# Fitting an antibody to an acidic, partly greasy helical surface

How do you bind a surface where carboxylates sit right beside methionines, prolines and aromatic rings? The greasy groups favor burial, but covering them risks stripping water from their charged neighbors. That was the problem posed by this site on a Corynebacterium tail assembly chaperone.

Target sequence: MSAKVFTWTINNGPKAGKTITLPADPVNKLGVGFHRRHRKDSPEEQMWAQVEALADDKNLDLIDTLWPDEFSEFMEAWQGGSMGESNESSES

Starting antibody Fv: VH: QVQLKESGPGLVAPSQSLSITCTVSGFSKGLPIIHWVRQPPGKGLEWLGVIMFNYLTFYNSALMSRLSINRDNSKSQVFLKLNSLQTDDTAIYYCARGKFFLAFAIAYWGQGTLVTVSA VL: DIQMTQSPASLSASVGETVTITCRASENIKKYLAWYQHKQGKSPQLLVYNSNTLSEGVPSRFSGSGSGTQFSLKINSLQPEDFGSYYCQHSYSYSWTFGGGTKLEIK

Backbone model:
């Protein structure tokens, strides 16, 4: 897989202005074994498992400082990508 | 502030298709998780389906053969389509946003749009 | 799909009373349970998520409890504005089903 990166500049809290860097496209970055191991987890547990699998300690520390509303926006941006009306928009 | 607004046809004939548009505003980044929920007259809330921020869709198993959910992010819109309408598809239809930090509970609801399926 | 069984289907109570509504899941859903209030002519409103966490702005007379398969919503000291319908919903799987609802009528 290509090594595309996702970045998020923190808006609020003690680390405002710092940048979180994670692999882009987390579902495709993780192998089938990861998805199989987590297949019975709740949607929330699956998402936390992905954060913990793909973020190094430095980025986890930054993520831990996010305000709840900002975390939700960060997660939506990271998990959704930035493709807009790309090929994925017709899938659903 | 997050706002959702449904726009639907009002009255539709049986055997036709229903299309409802959810316009979502108040987001600066990301792709919100959007649920569709309906309430038939005199009955409870019925979950219809969801489009996730990774474009995957999941549907109520009882309706999945007739139901599709799509999004157009350039217009900040999510669409519900329900085929082969019956009179018992008459309901108030809601779009609503789930939030990850609330364990995916639905925090923001549209005002709802009444759709009547009648000959 | 996980089935959510809610009881009672309807309930009448006087202002000032305490009521409890229950919800049972067909399988273990841990704490992934939400409660909503739905008044006629309005949109549903989130009251509780994660089984026992009050949503912002919800009066403290509301409380949720339970885990696994058994859950309750308790309303202390009922107020006139509390009448309406109440629904539980799980978020344990990608099929976010609701309970059948409880209609609360104030005597």
């Amino acid at each position: 897989m290509s090594a595309k990166v996702f970045t998020w500049t923190i808006n609020n809290g003690p680390k405002a202005g710092k940048t979180i860097t994670l692999p882009a496209d987390p579902v495709n970055k993780l192998g089938v074994g990861f998805h199989r191991r987590h297949r019975k987890d709740s949607p929330e547990e699956q998402m936390w498992a992905q954060v913990e699998a793909l973020a190094d300690d430095k980025n986890l520390d930054l993520i831990d400082t996010l305000w709840p509303d900002e975390f939700s926006e960060f997660m939506e941006a990271w998990q959704g990508g930035s493709m807009g009306e790309s090929n994925e928009s017709s899938e659903s | 502030q997050v706002q959702l607004k449904e726009s639907g046809p009002g009255l539709v004939a049986p055997s036709q298709s229903l299309s409802i548009t959810c316009t979502v505003s108040g987001f600066s980044k990301g792709l919100p998780i959007i649920h569709w929920v309906r309430q038939p007259p005199g009955k409870g809330l019925e979950w219809l389906g969801v489009i996730m921020f990774n474009y995957l869709t999941f549907y109520n198993s009882a309706l999945m053969s007739r139901l599709s959910i799509n999004r157009d992010n350039s217009k900040s819109q999510v669409f519900l389509k329900l085929n082969s309408l019956q009179t018992d598809d008459t309901a108030i239809y809601y779009c609503a946003r789930g939030k990850f930090f609330l364990a995916f509970a639905i925090a923001y609801w549209g005002q709802g749009t009444l759709v009547t399926v009648s000959a | 799909d996980i089935q959510m069984t809610q009881s009672p289907a309807s309930l009448s109570a006087s202002v000032g009373e305490t009521v409890t509504i229950t919800c049972r899941a067909s399988e273990n859903i841990k704490k992934y349970l939400a409660w909503y209030q739905h008044k006629q002519g309005k949109s549903p409103q989130l009251l509780v998520y994660n089984s026992n966490t009050l949503s912002e702005g919800v009066p403290s007379r509301f409380s949720g409890s339970g885990s696994g398969t058994q859950f309750s919503l308790k309303i202390n000291s009922l107020q006139p504005e509390d009448f309406g319908s109440y629904y539980c919903q799980h978020s344990y799987s990608y099929s976010w089903t609701f309970g059948g609802g409880t209609k609360l009528e104030i005597k």

Heavy- and light-chain residues carry the prefixes H: and L:, while target residues have none, and numbering is sequential along each chain. All structures were computed rather than measured, as was every judgment that binding rose, fell or held.

The site lay mainly on two helical stretches, P43–M47 and P68–G80. The light chain met the first, and CDR-H3 bridged both. Each step mutated the baseline, meaning the best design so far.

## The light chain around S42

The first step, L:Y92→W/L:S93→V, was flagged for a large predicted loss of affinity. In CDR-L3, L:Y92 had rested against S42, while L:S93 only grazed P43. The variant could not be placed reliably on the target. A bulkier ring may have crowded the site, but neither mutation could be blamed individually.

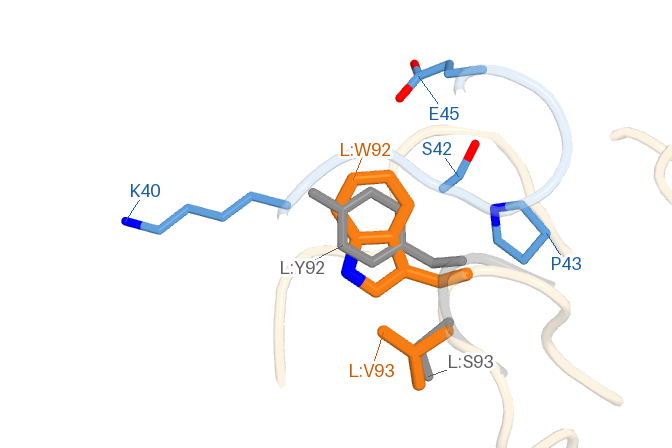
L:Y92→W/L:S93→V near K40, S42, P43 and E45, with old side chains in gray, new ones in orange and target residues in blue. Throughout, dashed lines are the polar contacts of just the one model drawn; a bond that most other predictions lack is treated as absent in the text.

For L:S93→T, the model expected binding to hold about steady. Threonine kept the hydroxyl, added a methyl and brushed P43 as lightly as serine had. The baseline kept its serine.

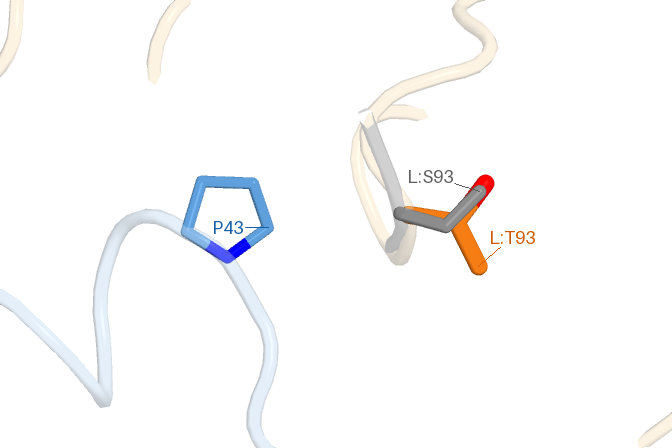
L:S93→T beside P43.

The binder with L:Y32→K was predicted to bind less avidly than the baseline. This CDR-L1 tyrosine had both packed against and hydrogen-bonded to S42, E44 and E45. Lysine looks a natural partner for glutamates, yet it gave no dependable pose. Positive charge apparently could not replace a flat ring with a well-placed hydroxyl.

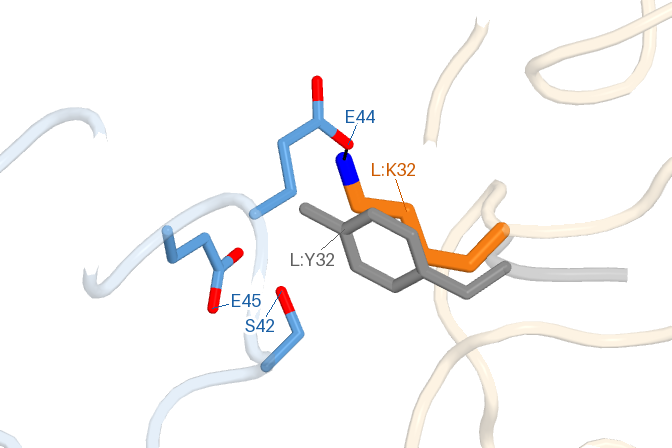
L:Y32→K beside S42, E44 and E45.

## CDR-H3 and CDR-L3 together

Next came H:F101→D/L:Y92→V, and the computed verdict was a loss. H:F101 had lain against P68 and F71, and L:Y92 against S42. The variant's binding mode was uncertain. Aspartate on a nonpolar patch near D69 was a plausible liability, although losing the tyrosine could also have mattered.

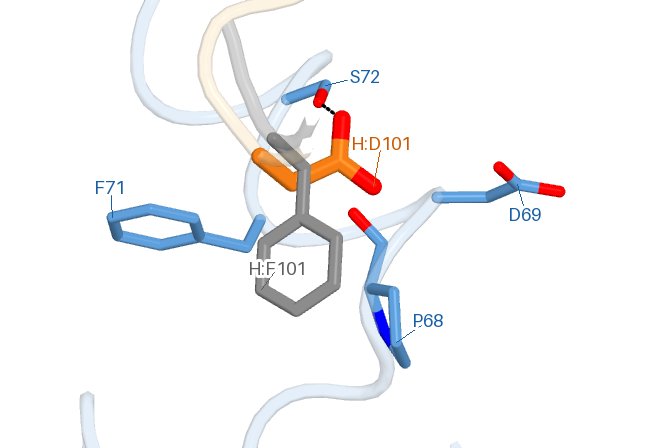
H:F101→D, one mutation of the pair, with P68, D69, F71 and S72.

The H:R97→A/L:Y94→S change hurt predicted binding badly. It removed the arginine that formed a salt bridge with E76, along with the tyrosine that covered P43 and hydrogen-bonded to Q46. No convincing pose emerged, and the cost could not be divided between the two. The starting design remained the baseline.

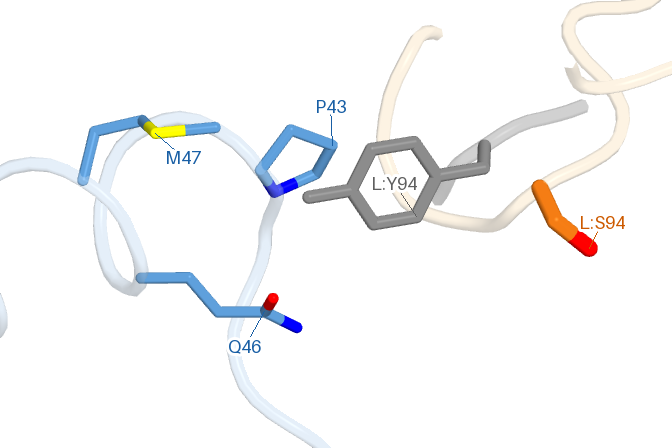
L:Y94→S near P43, Q46 and M47, with the variant laid onto the earlier design's pose.

## The heavy chain around E76

When H:F100→Y was introduced, the modelled complex was tighter. The phenylalanine in CDR-H3 had touched E44, M47, W48, F71 and M75. Tyrosine kept M47 and M75 but traded the rest for E76 and Q79. Elsewhere, H:F53 left M47 and E76, and L:Y32 lost its hydrogen bond to E44.

A ring with a polar tip may have suited this boundary between greasy and polar residues, though no hydrogen bond from the new hydroxyl appeared. This became the baseline.

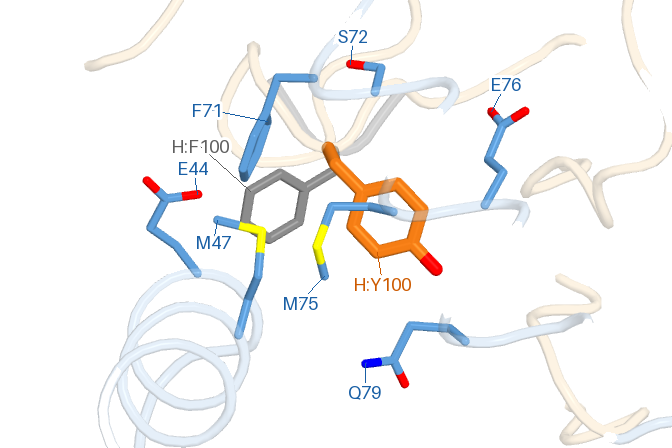
H:F100→Y among E44, M47, F71, S72, M75, E76 and Q79.

H:P32→G raised a flag for a steep drop in predicted affinity. The proline had made only glancing contact with E76, so direct packing hardly explained the result or the absence of a reliable pose. Proline restricts the backbone and glycine frees it, which suggested that CDR-H1 needed the stiffness.

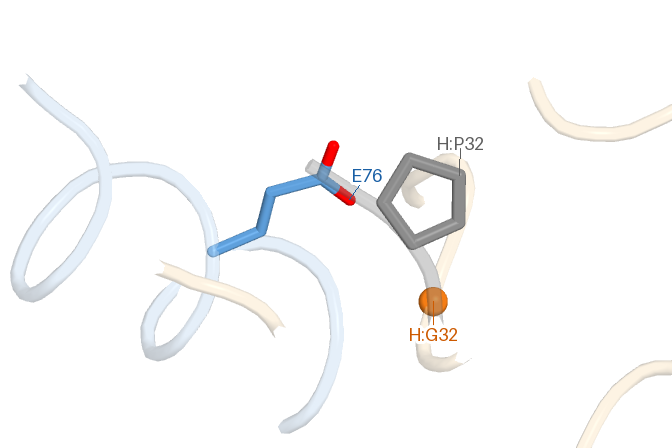
H:P32→G near E76.

With H:F53→V, the model expected binding to rise. In the baseline, this CDR-H2 ring touched the target's V27 and Q79. Valine gave up V27 and settled against E76, Q79 and G80, while H:L31 lost G80 and L:Y94 stopped packing against Q46. Glycine leaves a helix surface open to close approach, and a compact side chain perhaps fitted there more easily. The valine was carried forward.

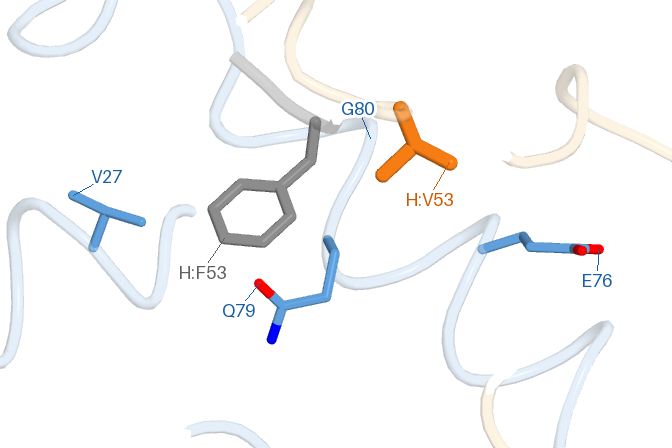
H:F53→V with the target's V27, E76, Q79 and G80.

## The aromatic rings around P43

The binder carrying L:Y94→W was expected to hold the target less avidly than the baseline. Tryptophan packed against P43 and Q46 but lacked tyrosine's hydrogen bond to Q46. H:N54 and H:Y55 also lost touch with M83. A larger ring seemingly did not make up for the missing hydroxyl.

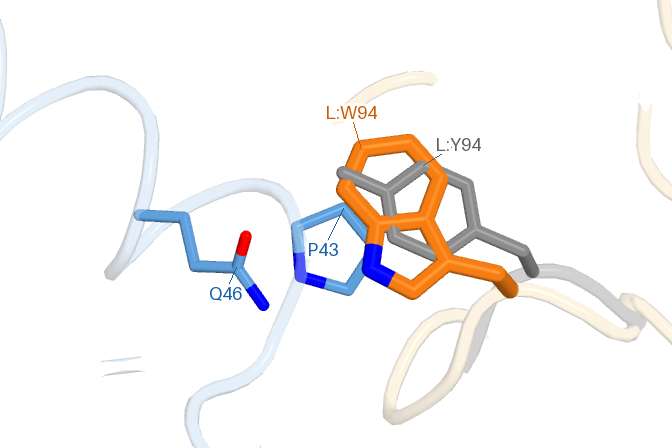
L:Y94→W against P43 and Q46.

For H:F104→V, the computed verdict was a heavy loss. Phenylalanine had spanned P43, E44 and M47, whereas valine reached only P43, and the same M83 contacts disappeared. Unlike H:53, this position appeared to need the reach of a ring, probably to cover the nonpolar side chain of M47.

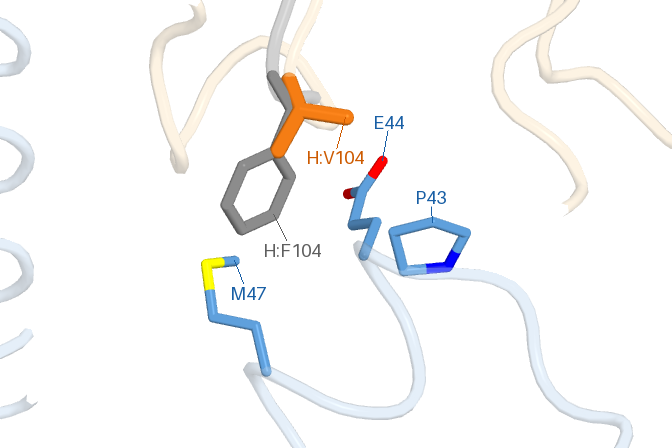
H:F104→V facing P43, E44 and M47.

## Along CDR-H3

The H:K99→S/H:L102→H change helped predicted binding. Lysine's salt bridge to D69 gave way to a hydrogen bond from serine to S72. H:Y108 now hydrogen-bonded to D69, and H:Y100 picked up F71. Neither leucine nor histidine at H:102 made steady contact with the target.

An exposed salt bridge can be worth little once it has paid for shedding water and immobilizing a long side chain, so the new hydrogen bonds may have been the better bargain. Still, neither mutation was tested alone. The M83 contacts vanished here too, which weakened them as an explanation for the previous two losses. Both mutations entered the baseline.

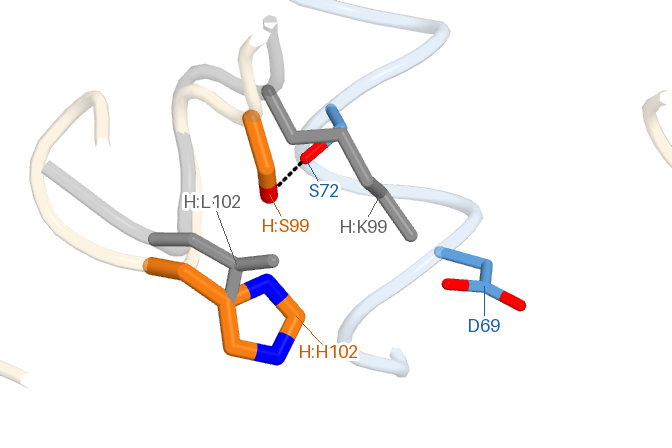
H:K99→S/H:L102→H with D69 and S72.

With H:F101→P/L:S91→L in place, the modelled complex was far weaker. H:F101 had been packing against P68 and F71 while its backbone hydrogen-bonded to S72. L:S91 had merely skimmed S42 and P43. Without a trustworthy pose, either mutation could have been responsible.

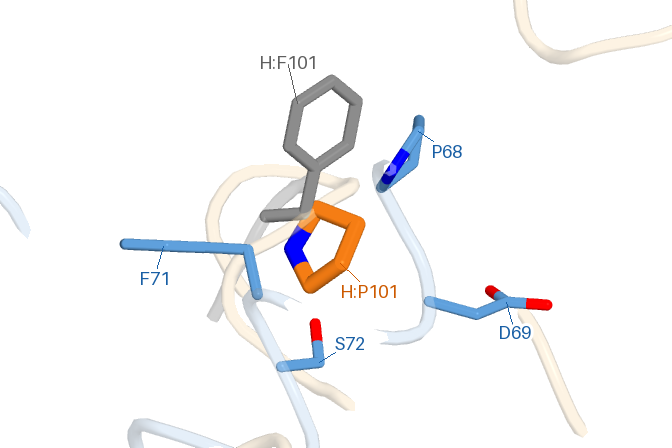
H:F101→P near P68, D69, F71 and S72, with the double variant laid onto the earlier design's pose.

H:F101→P alone was flagged for a large predicted loss, enough to account for the previous step without the leucine. Proline touched S72 but lost P68, F71 and the backbone hydrogen bond, consistent with its small size and lack of an amide hydrogen.

The disruption spread. H:S99 lost its bond to S72, and H:Y100 moved from M75 and E76 toward E44 and W48. A regained contact between H:K29 and W8 evidently did not compensate.

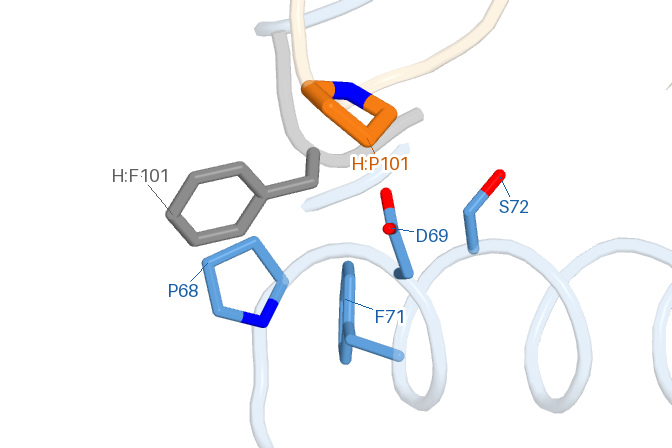
H:F101→P alone, with P68, D69, F71 and S72.

For H:Y100→V, the model expected binding to fall sharply. Valine still touched M47, F71 and M75 and added S72, but it no longer reached E76 or Q79. Meanwhile, H:F27 met E73 and the backbone of H:I33 hydrogen-bonded to E76. Since phenylalanine had served here and tyrosine had done better, the site probably needed aromatic bulk as well as hydrophobicity.

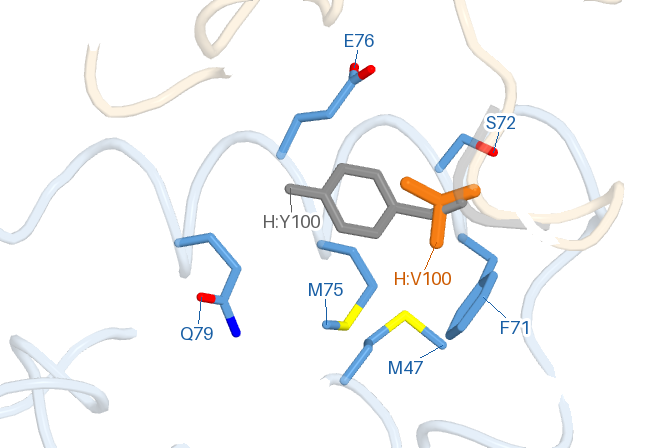
H:Y100→V among M47, F71, S72, M75, E76 and Q79.

The binder with H:A103→L was predicted to bind much less avidly than the baseline. Both residues packed against E44, so the contacts did not explain the drop. Leucine may have crowded the loop or shielded the carboxylate from water.

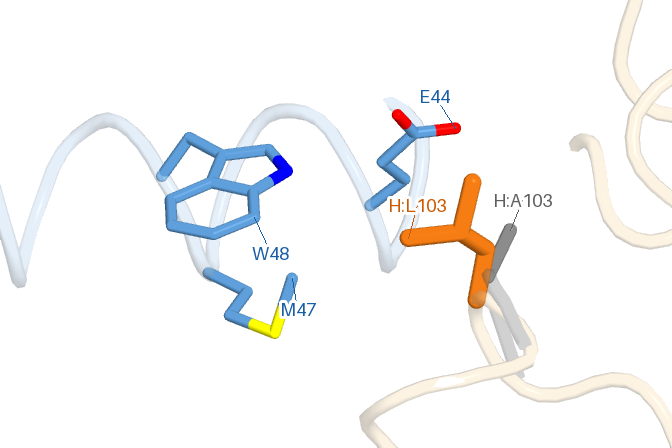
H:A103→L near E44, M47 and W48.

H:G30→S/H:A103→L likewise drew a computed verdict of a large loss. The CDR-H1 glycine had lain just within reach of E76 and A77, whereas serine hydrogen-bonded to S82. L:Y94 regained its packing against Q46, and leucine again met E44. These additions did not rescue the leucine variant, and serine's own effect remained unknown.

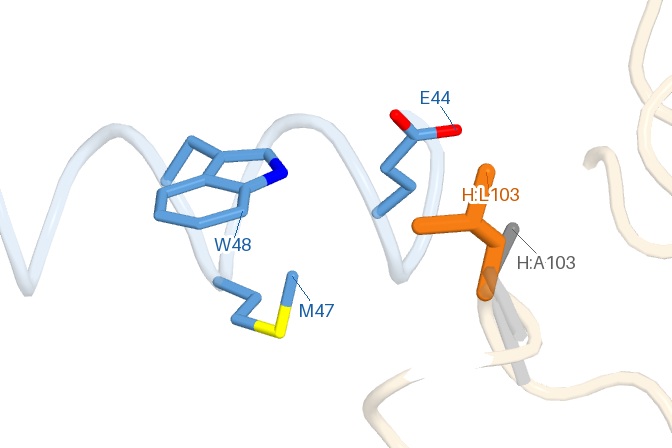
H:A103→L from the double variant, with E44, M47 and W48.

## The assembled interface

The best design carried H:F53→V/H:K99→S/H:F100→Y/H:L102→H and an unchanged light chain. Its interface was modelled with confidence, and its predicted binding was far better than that of the starting design.

Final Fv: VH: QVQLKESGPGLVAPSQSLSITCTVSGFSKGLPIIHWVRQPPGKGLEWLGVIMVNYLTFYNSALMSRLSINRDNSKSQVFLKLNSLQTDDTAIYYCARGSYFHAFAIAYWGQGTLVTVSA VL: DIQMTQSPASLSASVGETVTITCRASENIKKYLAWYQHKQGKSPQLLVYNSNTLSEGVPSRFSGSGSGTQFSLKINSLQPEDFGSYYCQHSYSYSWTFGGGTKLEIK

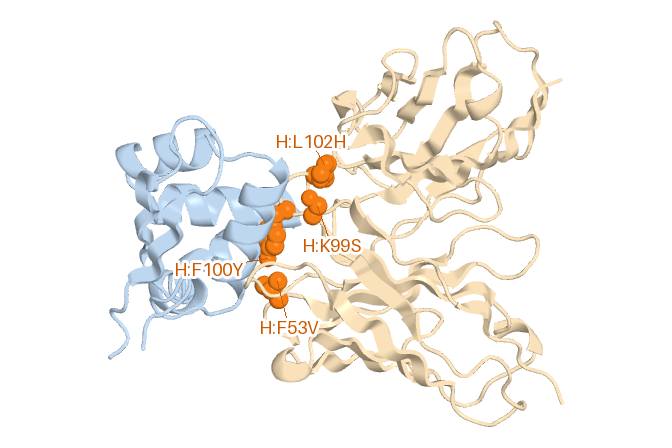
The whole final complex, with the target in pale blue, the binder in pale orange and side chains that differ from the start as orange spheres.

## What this target wants

The predictions favored an aromatic core in CDR-H3: tyrosine at H:100 between M47 and the M75–Q79 stretch, phenylalanine at H:101 on P68 and F71, and phenylalanine at H:104 across P43, E44 and M47. Around that core, they favored a compact valine at H:53, a small alanine at H:103 and a rigid proline at H:32.

At the polar rim, they favored tyrosines at L:32 and L:94, bonding to E45 and Q46. Serine at H:99 had support only together with histidine at H:102. The best model also kept the salt bridges from H:R97 to E76 and L:K30 to E45, the H:Y108 bond to D69, and the packing of L:Y92 on S42 and L:W96 on P43, although none was tested in isolation.

The changes to avoid, by these predictions, were stripping rings from the core, putting proline at H:101, loosening H:32 and adding bulk at H:103 or L:94. Even on this acidic surface, swapping a well-seated tyrosine for a positive charge was expected to weaken binding.